Scientist: The target is a LIM zinc-binding domain-containing protein: MNHPPSGEYFGRCGGCGEDVVGDGAGVVALDRVFHVGCFVCSTCRAQLRGQHFYAVERRAYCESCYVATLEKCSTCSQPILDRILRAMGKAYHPGCFTCVVCHRGLDGIPFTVDATSQIHCIEDFHRKFAPRCSVCGGAIMPEPGQEETVRIVALDRSFHIGCYKCEECGLLLSSEGECQGCYPLDGHILCKACSAWRIQELSATVTTDC

The starting design is a 77-residue minibinder: GKKPSPYHMYIKYNLLSKRSGKPLYARVEFDLEDDSFEIEVLEGSDLSEEEREELLEIIYNSALEQLEYLKGMYRPH

Predicted starting complex, target first:
């Protein structure tokens, strides 16, 4: 055919490169014109005229194919549509990036991981792995803003400062000072007075009116 | 040989620049034998130098606080 097309010319198709001629022959998208049949998803080739679509690097995708290309949250397995939190070579929704123990959000908050790569806030990590008090069984942890709070060690056992008491009378003991120290007897933590009393009691044999 | 211990501990930071919303991902390695720490930036190439310096200052100050907390917790009495 030696004559030009008789319809209105709309430009070259962004898909096939051929002329788009005639009313209703094309669609305008991505600052280009396409034949109706050429405006298709780059993955599944579904027609995109009149549909929601996504543009990535000048290629069009239907919604389902675009969503299928998105990284999935390592916590919930759902696509990440907005900001991706990246940590430890994995992707997360910021709201799914939480402490394994208390489930608080850790977006923008310091965190650490255990040997099994489970995510912890700093407080719960220390509570889980800190030395344990021999009296209450709780973690021995410094108070916020306290620099000199330490564990007391006696008889290879650890104690909170406030748990380091005579097992008999409950007197609060100290690692300093002779009168306030531990006087152990048979592996028990005792104050001076209770230890002395117990020794005296053990050495006395009293038989009355048998 | 060295045992796995809190003396060689990592804390990780995933912070956003208030200027651009772009992330800085960093790891702080603490050395409680030397009372020191090192900051290693793992991701953050999209940040300007000014943004990076602002976020690293926040991490540095937080790491100083964490160093004192760790010393108080893990040093034997």
């Amino acid at each position: 055919m030696n004559h030009p097309p008789s319809g209105e010319y709309f430009g070259r198709c962004g898909g096939c490169g051929e002329d788009v001629v005639g009313d209703g022959a094309g669609v305008v998208a991505l600052d280009r014109v396409f034949h109706v049949g050429c405006f298709v998803c780059s993955t599944c080739r579904a027609q995109l005229r009149g549909q929601h679509f996504y543009a990535v690097e000048r290629r069009a995708y239907c919604e389902s194919c675009y969503v299928a290309t998105l990284e999935k949250c390592s916590t919930c397995s759902q696509p990440i549509l907005d900001r991706i939190l990246r940590a430890m070579g994995k992707a997360y929704h910021p709201g799914c990036f939480t402490c394994v123990v208390c489930h608080r959000g850790l977006d923008g908050i310091p965190f650490t991981v255990d040997a099994t790569s489970q995510i912890h806030c700093i407080e719960d990590f220390h509570r889980k792995f800190a030395p344990r008090c021999s009296v209450c069984g709780g973690a021995i942890m410094p108070e916020p803003g306290q620099e000199e709070t330490v564990r007391i060690v006696a008889l290879d056992r650890s104690f909170h400062i406030g748990c380091y008491k005579c097992e008999e009378c409950g007197l609060l003991l100290s690692s300093e000072g002779e009168c306030q120290g531990c006087y152990p007897l048979d592996g028990h933590i005792l104050c001076k007075a209770c230890s002395a009393w117990r020794i005296q009691e053990l050495s006395a044999t009293v038989t009355t009116d048998c | 040989g060295k045992k796995p211990s809190p003396y060689h501990m990592y804390i990780k930071y995933n912070l956003l620049s208030k200027r651009s919303g772009k992330p800085l991902y960093a790891r702080v390695e603490f050395d409680l034998e030397d009372d020191s720490f090192e900051i290693e930036v793992l991701e953050g190439s999209d940040l300007s130098e000014e943004e990076r310096e602002e976020l690293l200052e926040i991490i540095y100050n937080s790491a100083l606080e964490q160093l004192e907390y760790l010393k108080g917790m893990y040093r034997p009495h």

How does it sit?

Colleague: All structures and outcomes here are computed, with no experimental confirmation. The binder's first strand pairs with the target's backbone at Gly108, Phe111 and Thr112, while its Met9 and Ile11 rest against a target helix. From the second strand, Tyr25 meets target Ala87 and Phe111. The binder's helix sets Tyr69 and Met73 against target His126 and Pro142.

Scientist: How would you rate p.Tyr74Arg, in the binder's helix?

Colleague: Harmful, most likely, so the start remains the incumbent, our best design so far. Tyr74 only grazes target His126, Phe129, Ala130 and Pro131. The variant has no reliable pose, and those light contacts don't explain the loss.

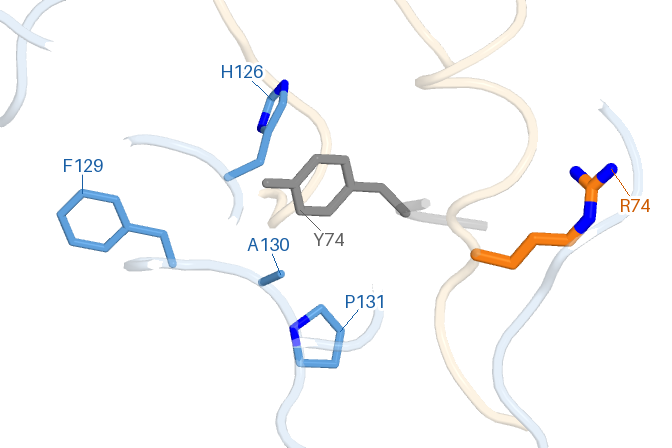
Substitution p.Tyr74Arg is overlaid on the earlier pose, with the old side chain gray, the new one orange, and target His126, Phe129, Ala130 and Pro131 blue. These views use one predicted model apiece and draw its polar contacts as dashes; the text goes by what most predictions agree on, which may be fewer bonds.

Scientist: True or false: p.Leu16Arg, in the first strand, weakens binding.

Colleague: False; predicted binding improves, making this the incumbent. Leucine hardly reaches target Arg83, whereas arginine lies against it. The longer side chain's packing may outweigh the repulsion between like charges.

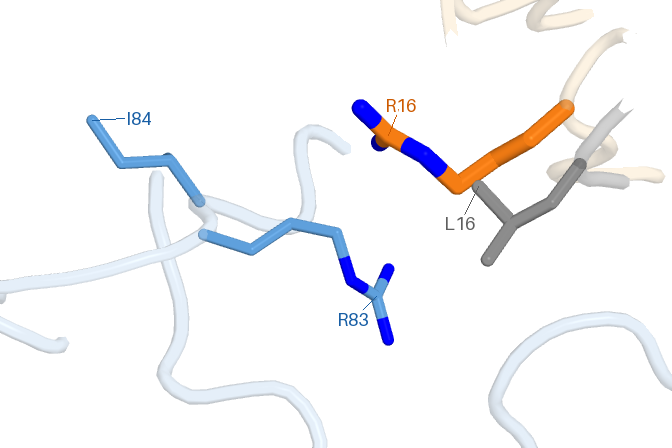
Substitution p.Leu16Arg is shown with target Arg83 and Ile84.

Scientist: If p.Arg16Asp were the only difference from the incumbent, would binding stay the same?

Colleague: No, it is predicted to decrease. Aspartate offers an opposite charge to target Arg83, yet the variant cannot be placed confidently. Perhaps it is too short to replace arginine's packing.

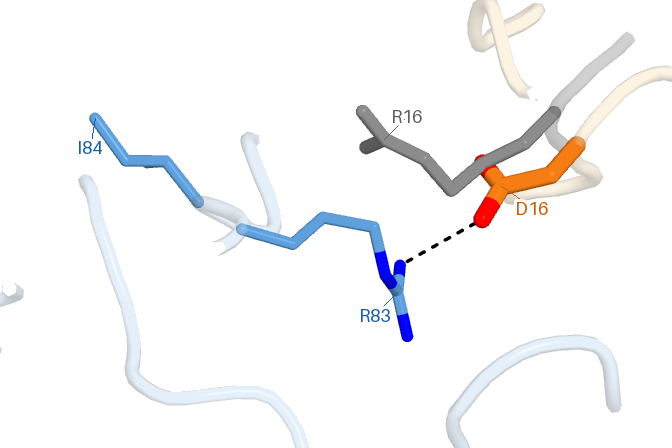
Substitution p.Arg16Asp is shown with target Arg83 and Ile84.

Scientist: Does the helix variant combining p.Glu68Lys and p.Gly72Trp retain, exceed or fall short of the incumbent's binding?

Colleague: It falls short in the prediction. Binder Glu68 rests on target Glu147, and Gly72 skims the same loop. Tryptophan might crowd that loop, but with an uncertain pose and two substitutions, neither can be singled out.

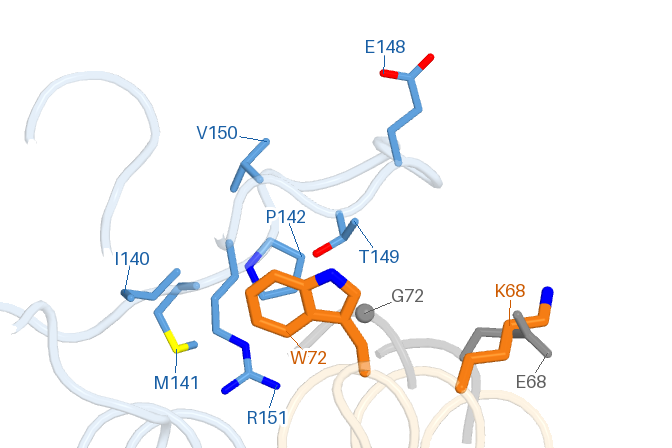
Substitutions p.Gly72Trp and p.Glu68Lys are shown with target Ile140, Met141, Pro142 and Glu148 through Arg151.

Scientist: Is p.Glu68Val together with p.Arg75Leu deleterious?

Colleague: Yes, it is expected to be. Binder Glu68 contacts target Glu147, while Arg75, in the loop after the helix, makes a backbone hydrogen bond to target Thr149. Either contact could be disturbed, but no dependable structure shows which.

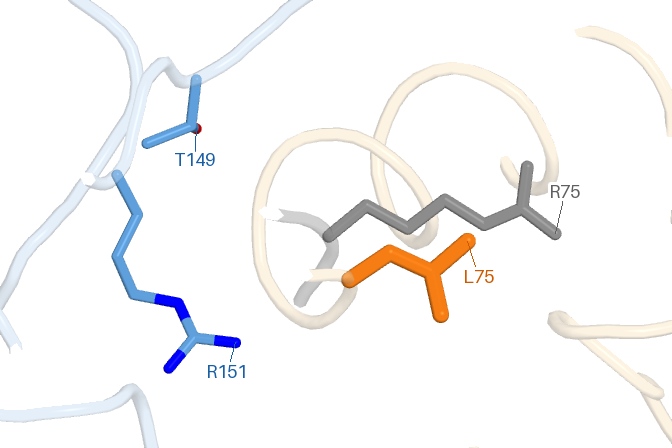
Substitution p.Arg75Leu is shown with target Thr149 and Arg151.

Scientist: Rate p.Met73Thr, in the helix.

Colleague: Very harmful, most likely. Met73 nestles among target His126, Ala130, Pro131, Met141 and Pro142. The new pose is unresolved, but short, branched threonine probably cannot fill that space as flexible methionine does.

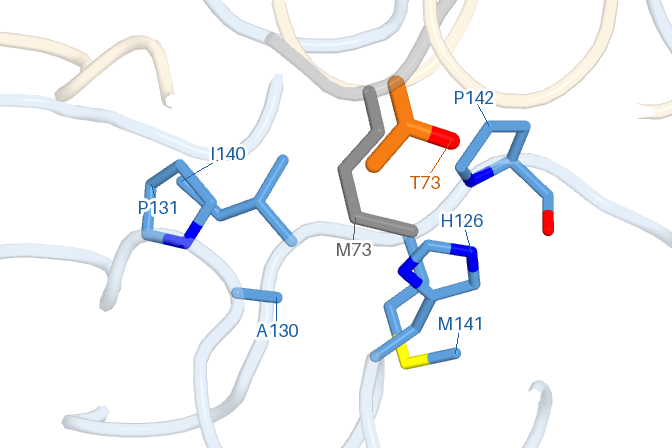
Substitution p.Met73Thr is overlaid on the earlier pose, with target His126, Ala130, Pro131 and Ile140 through Pro142.

Scientist: True or false: with p.Arg16Thr and p.Lys71Asn, the binder no longer matches the incumbent.

Colleague: True, it is predicted to bind less well, and its placement is uncertain. Arg16 leans on target Arg83, while Lys71, in the helix, only brushes target Thr149. Shortening residue 16 is a plausible cause, though this pair doesn't isolate it.

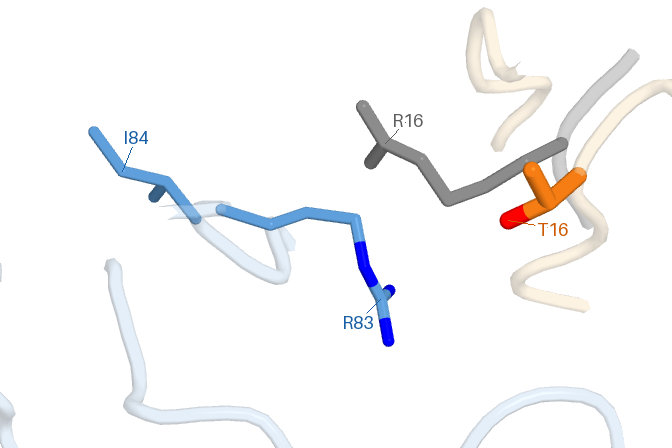
Substitution p.Arg16Thr is shown with target Arg83 and Ile84.

Scientist: With p.Gly72Asp alone, would binding remain the same?

Colleague: No, computed binding drops sharply. Gly72 lies beside the target loop carrying Glu147 and Glu148, which could repel an added negative charge. No trustworthy pose confirms that.

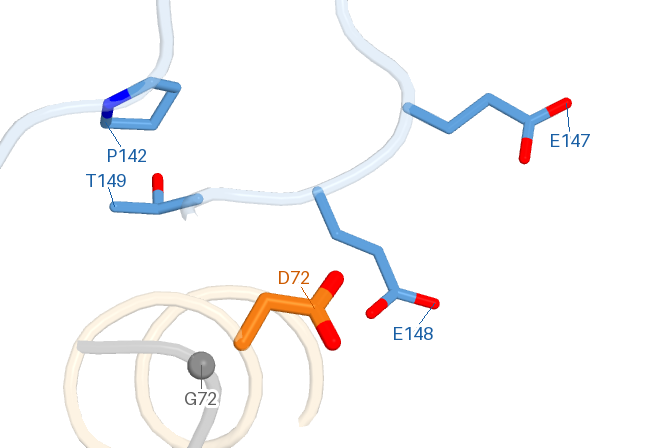
Substitution p.Gly72Asp is shown with target Pro142, Glu147, Glu148 and Thr149.

Scientist: Does p.Tyr25Trp, in the second strand, retain, exceed or fall short of the incumbent's binding?

Colleague: It is predicted to fall far short. Tyr25 fits against target Ala87, Met88 and Phe111 and hydrogen-bonds to the Met88 backbone. Tryptophan is bulkier and lacks the hydroxyl, so it may spoil both fit and bond, although its position is unclear.

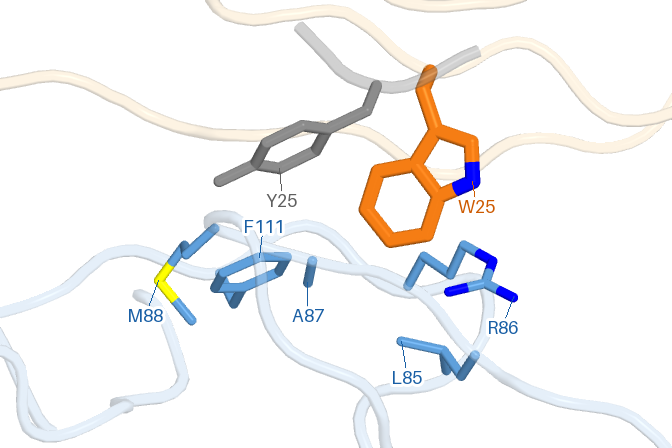
Substitution p.Tyr25Trp is shown with target Leu85 through Met88 and Phe111.

Scientist: Is p.Leu70Pro deleterious?

Colleague: Yes, severely so in the prediction, which yields no convincing pose. Leu70 contacts target His126 from the binder's helix. Proline lacks the backbone hydrogen a helix needs, so it probably distorts this segment and displaces neighbouring contacts.

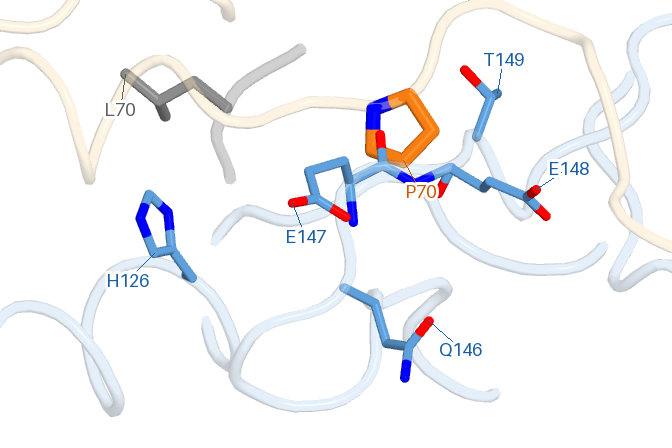
Substitution p.Leu70Pro is overlaid on the earlier pose, with target His126 and Gln146 through Thr149.

Scientist: How does p.Met73Phe rate?

Colleague: Most likely very harmful, so the p.Leu16Arg design stays the incumbent. Phenylalanine is hydrophobic too, but its rigid ring may not fit where methionine bends between target His126 and Pro142. The variant's geometry remains uncertain.

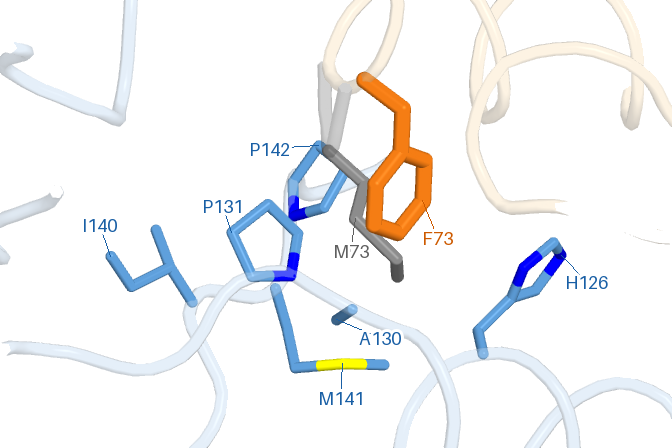
Substitution p.Met73Phe is shown with target His126, Ala130, Pro131 and Ile140 through Pro142.

Scientist: True or false: p.Lys12Tyr, in the first strand, weakens binding.

Colleague: False; it is predicted to bind far better and becomes the incumbent. Tyrosine keeps lysine's backbone hydrogen bond and packing with target Phe111, and also reaches Met88. An aromatic ring seems to suit this hydrophobic patch, even though binder Asn14 and Leu15 lose their packing against target Leu85 and Gly108, respectively.

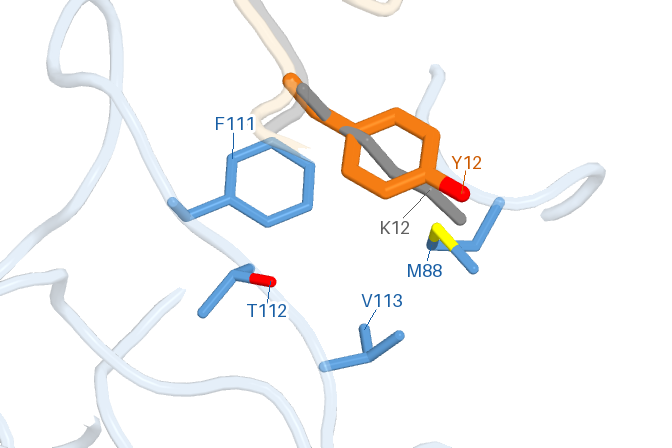
Substitution p.Lys12Tyr is shown with target Met88, Phe111, Thr112 and Val113.

Scientist: If p.Tyr10Thr and p.Gly72Leu were the only differences, would binding remain the same?

Colleague: No, modelled binding increases, and both are carried forward. In the strand, Thr10 preserves the backbone hydrogen bond to target Thr112. Where glycine made only glancing contact, Leu72 presses against target Pro142, Gln146, Glu147 and Glu148, and its backbone bonds to that of Val150. Binder His77 also gains hydrogen bonds to target Thr149 and packing against Ile152. Leucine may fill a gap, but neither substitution can take sole credit.

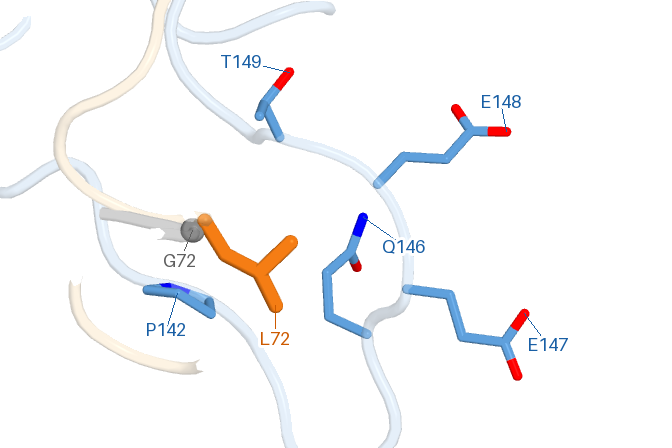
Substitution p.Gly72Leu is shown with target Pro142 and Gln146 through Thr149.

Scientist: Does p.Lys71Arg retain, exceed or fall short of this incumbent's binding?

Colleague: It is expected to roughly retain it, so Lys71 stays. Lysine grazes target Thr149, and arginine adds only a faint touch on Glu147, apparently too little to matter.

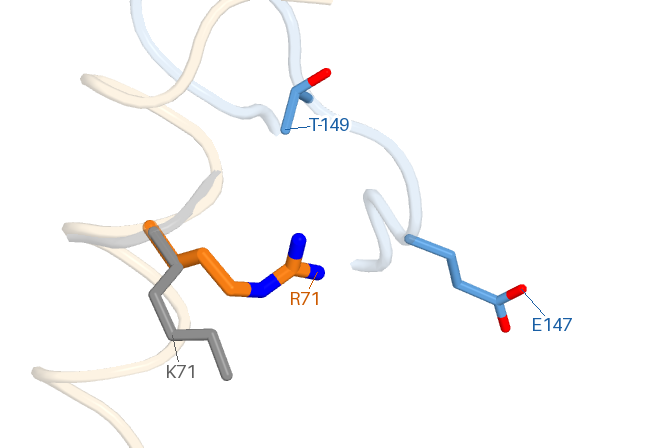
Substitution p.Lys71Arg is shown with target Glu147 and Thr149.

Scientist: Is p.Arg16Glu deleterious?

Colleague: No, it is predicted to be about neutral, and Arg16 stays. Glutamate trades packing against target Arg83 for a salt bridge with it, but approaches the like charge of target Asp107. These effects may cancel. Since the shorter aspartate fares worse, albeit in an earlier design, reach may matter more than charge.

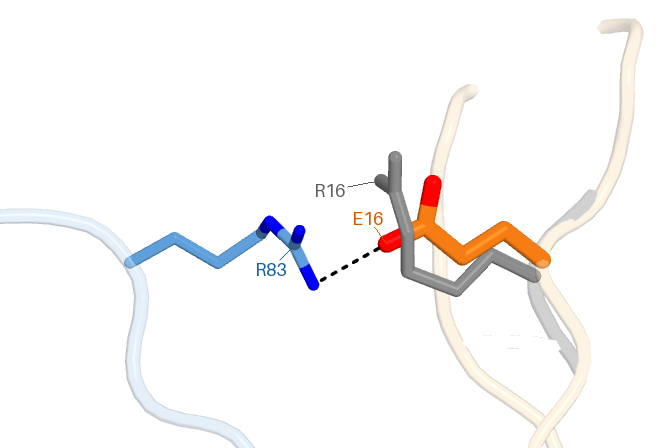
Substitution p.Arg16Glu is shown with target Arg83.

Scientist: Rate p.Tyr74Arg on the present incumbent.

Colleague: Harmful, most likely, so tyrosine stays. Tyr74 now rests on target Pro131 and makes a backbone hydrogen bond to Arg151, whereas arginine merely brushes Arg151. Binder Leu72 also loses its contacts with target Gln146 and Val150, and Met73 comes away from target His126. New contacts from binder His77 to target Ser175 and Glu176 apparently don't compensate.

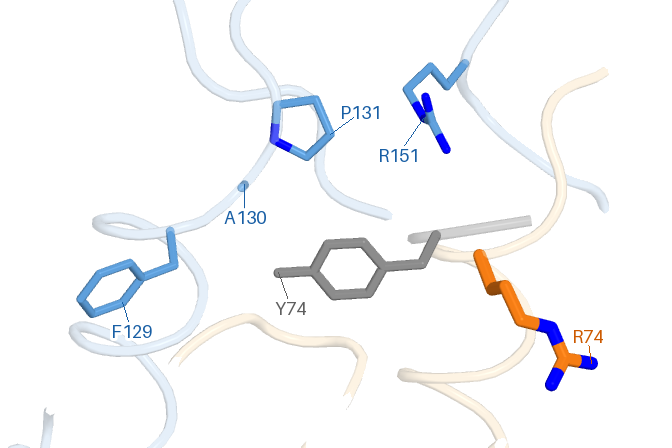
Substitution p.Tyr74Arg is shown with target Phe129, Ala130, Pro131 and Arg151.

Scientist: Which design ranks best overall?

Colleague: The one carrying p.Tyr10Thr, p.Lys12Tyr, p.Leu16Arg and p.Gly72Leu. Its interface is confidently modelled, and it is predicted to bind far better than the start: GKKPSPYHMTIYYNLRSKRSGKPLYARVEFDLEDDSFEIEVLEGSDLSEEEREELLEIIYNSALEQLEYLKLMYRPH

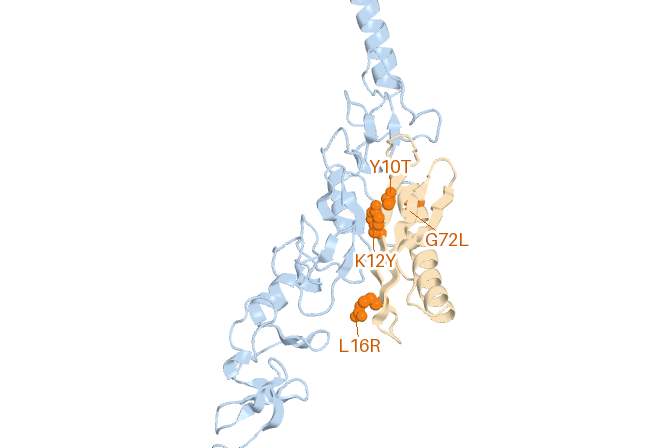
The final complex shows the target in pale blue, the binder in pale orange, and side chains that differ from the start as orange spheres.

Scientist: What does this target want from a binder?

Colleague: The predictions favor a strand paired with the target's backbone from Gly108 to Thr112, with hydrophobic binder residues 9 and 11 against the nearby target helix. They favor tyrosines at binder positions 12 and 25, around target Met88 and Phe111, and a long, charged side chain at 16 beside target Arg83.

In the binder's helix, they favor flexible methionine at 73 and tyrosine at 74, alongside Tyr69, covering target His126, Pro131 and Pro142. Leucine at 72, seen only with threonine at 10, appears to suit the adjacent target loop, which binder His77 also grips. Position 71 accepts lysine or arginine.

They disfavor aspartate at 16 or 72, tryptophan at 25, proline at 70, threonine or phenylalanine at 73, and arginine at 74.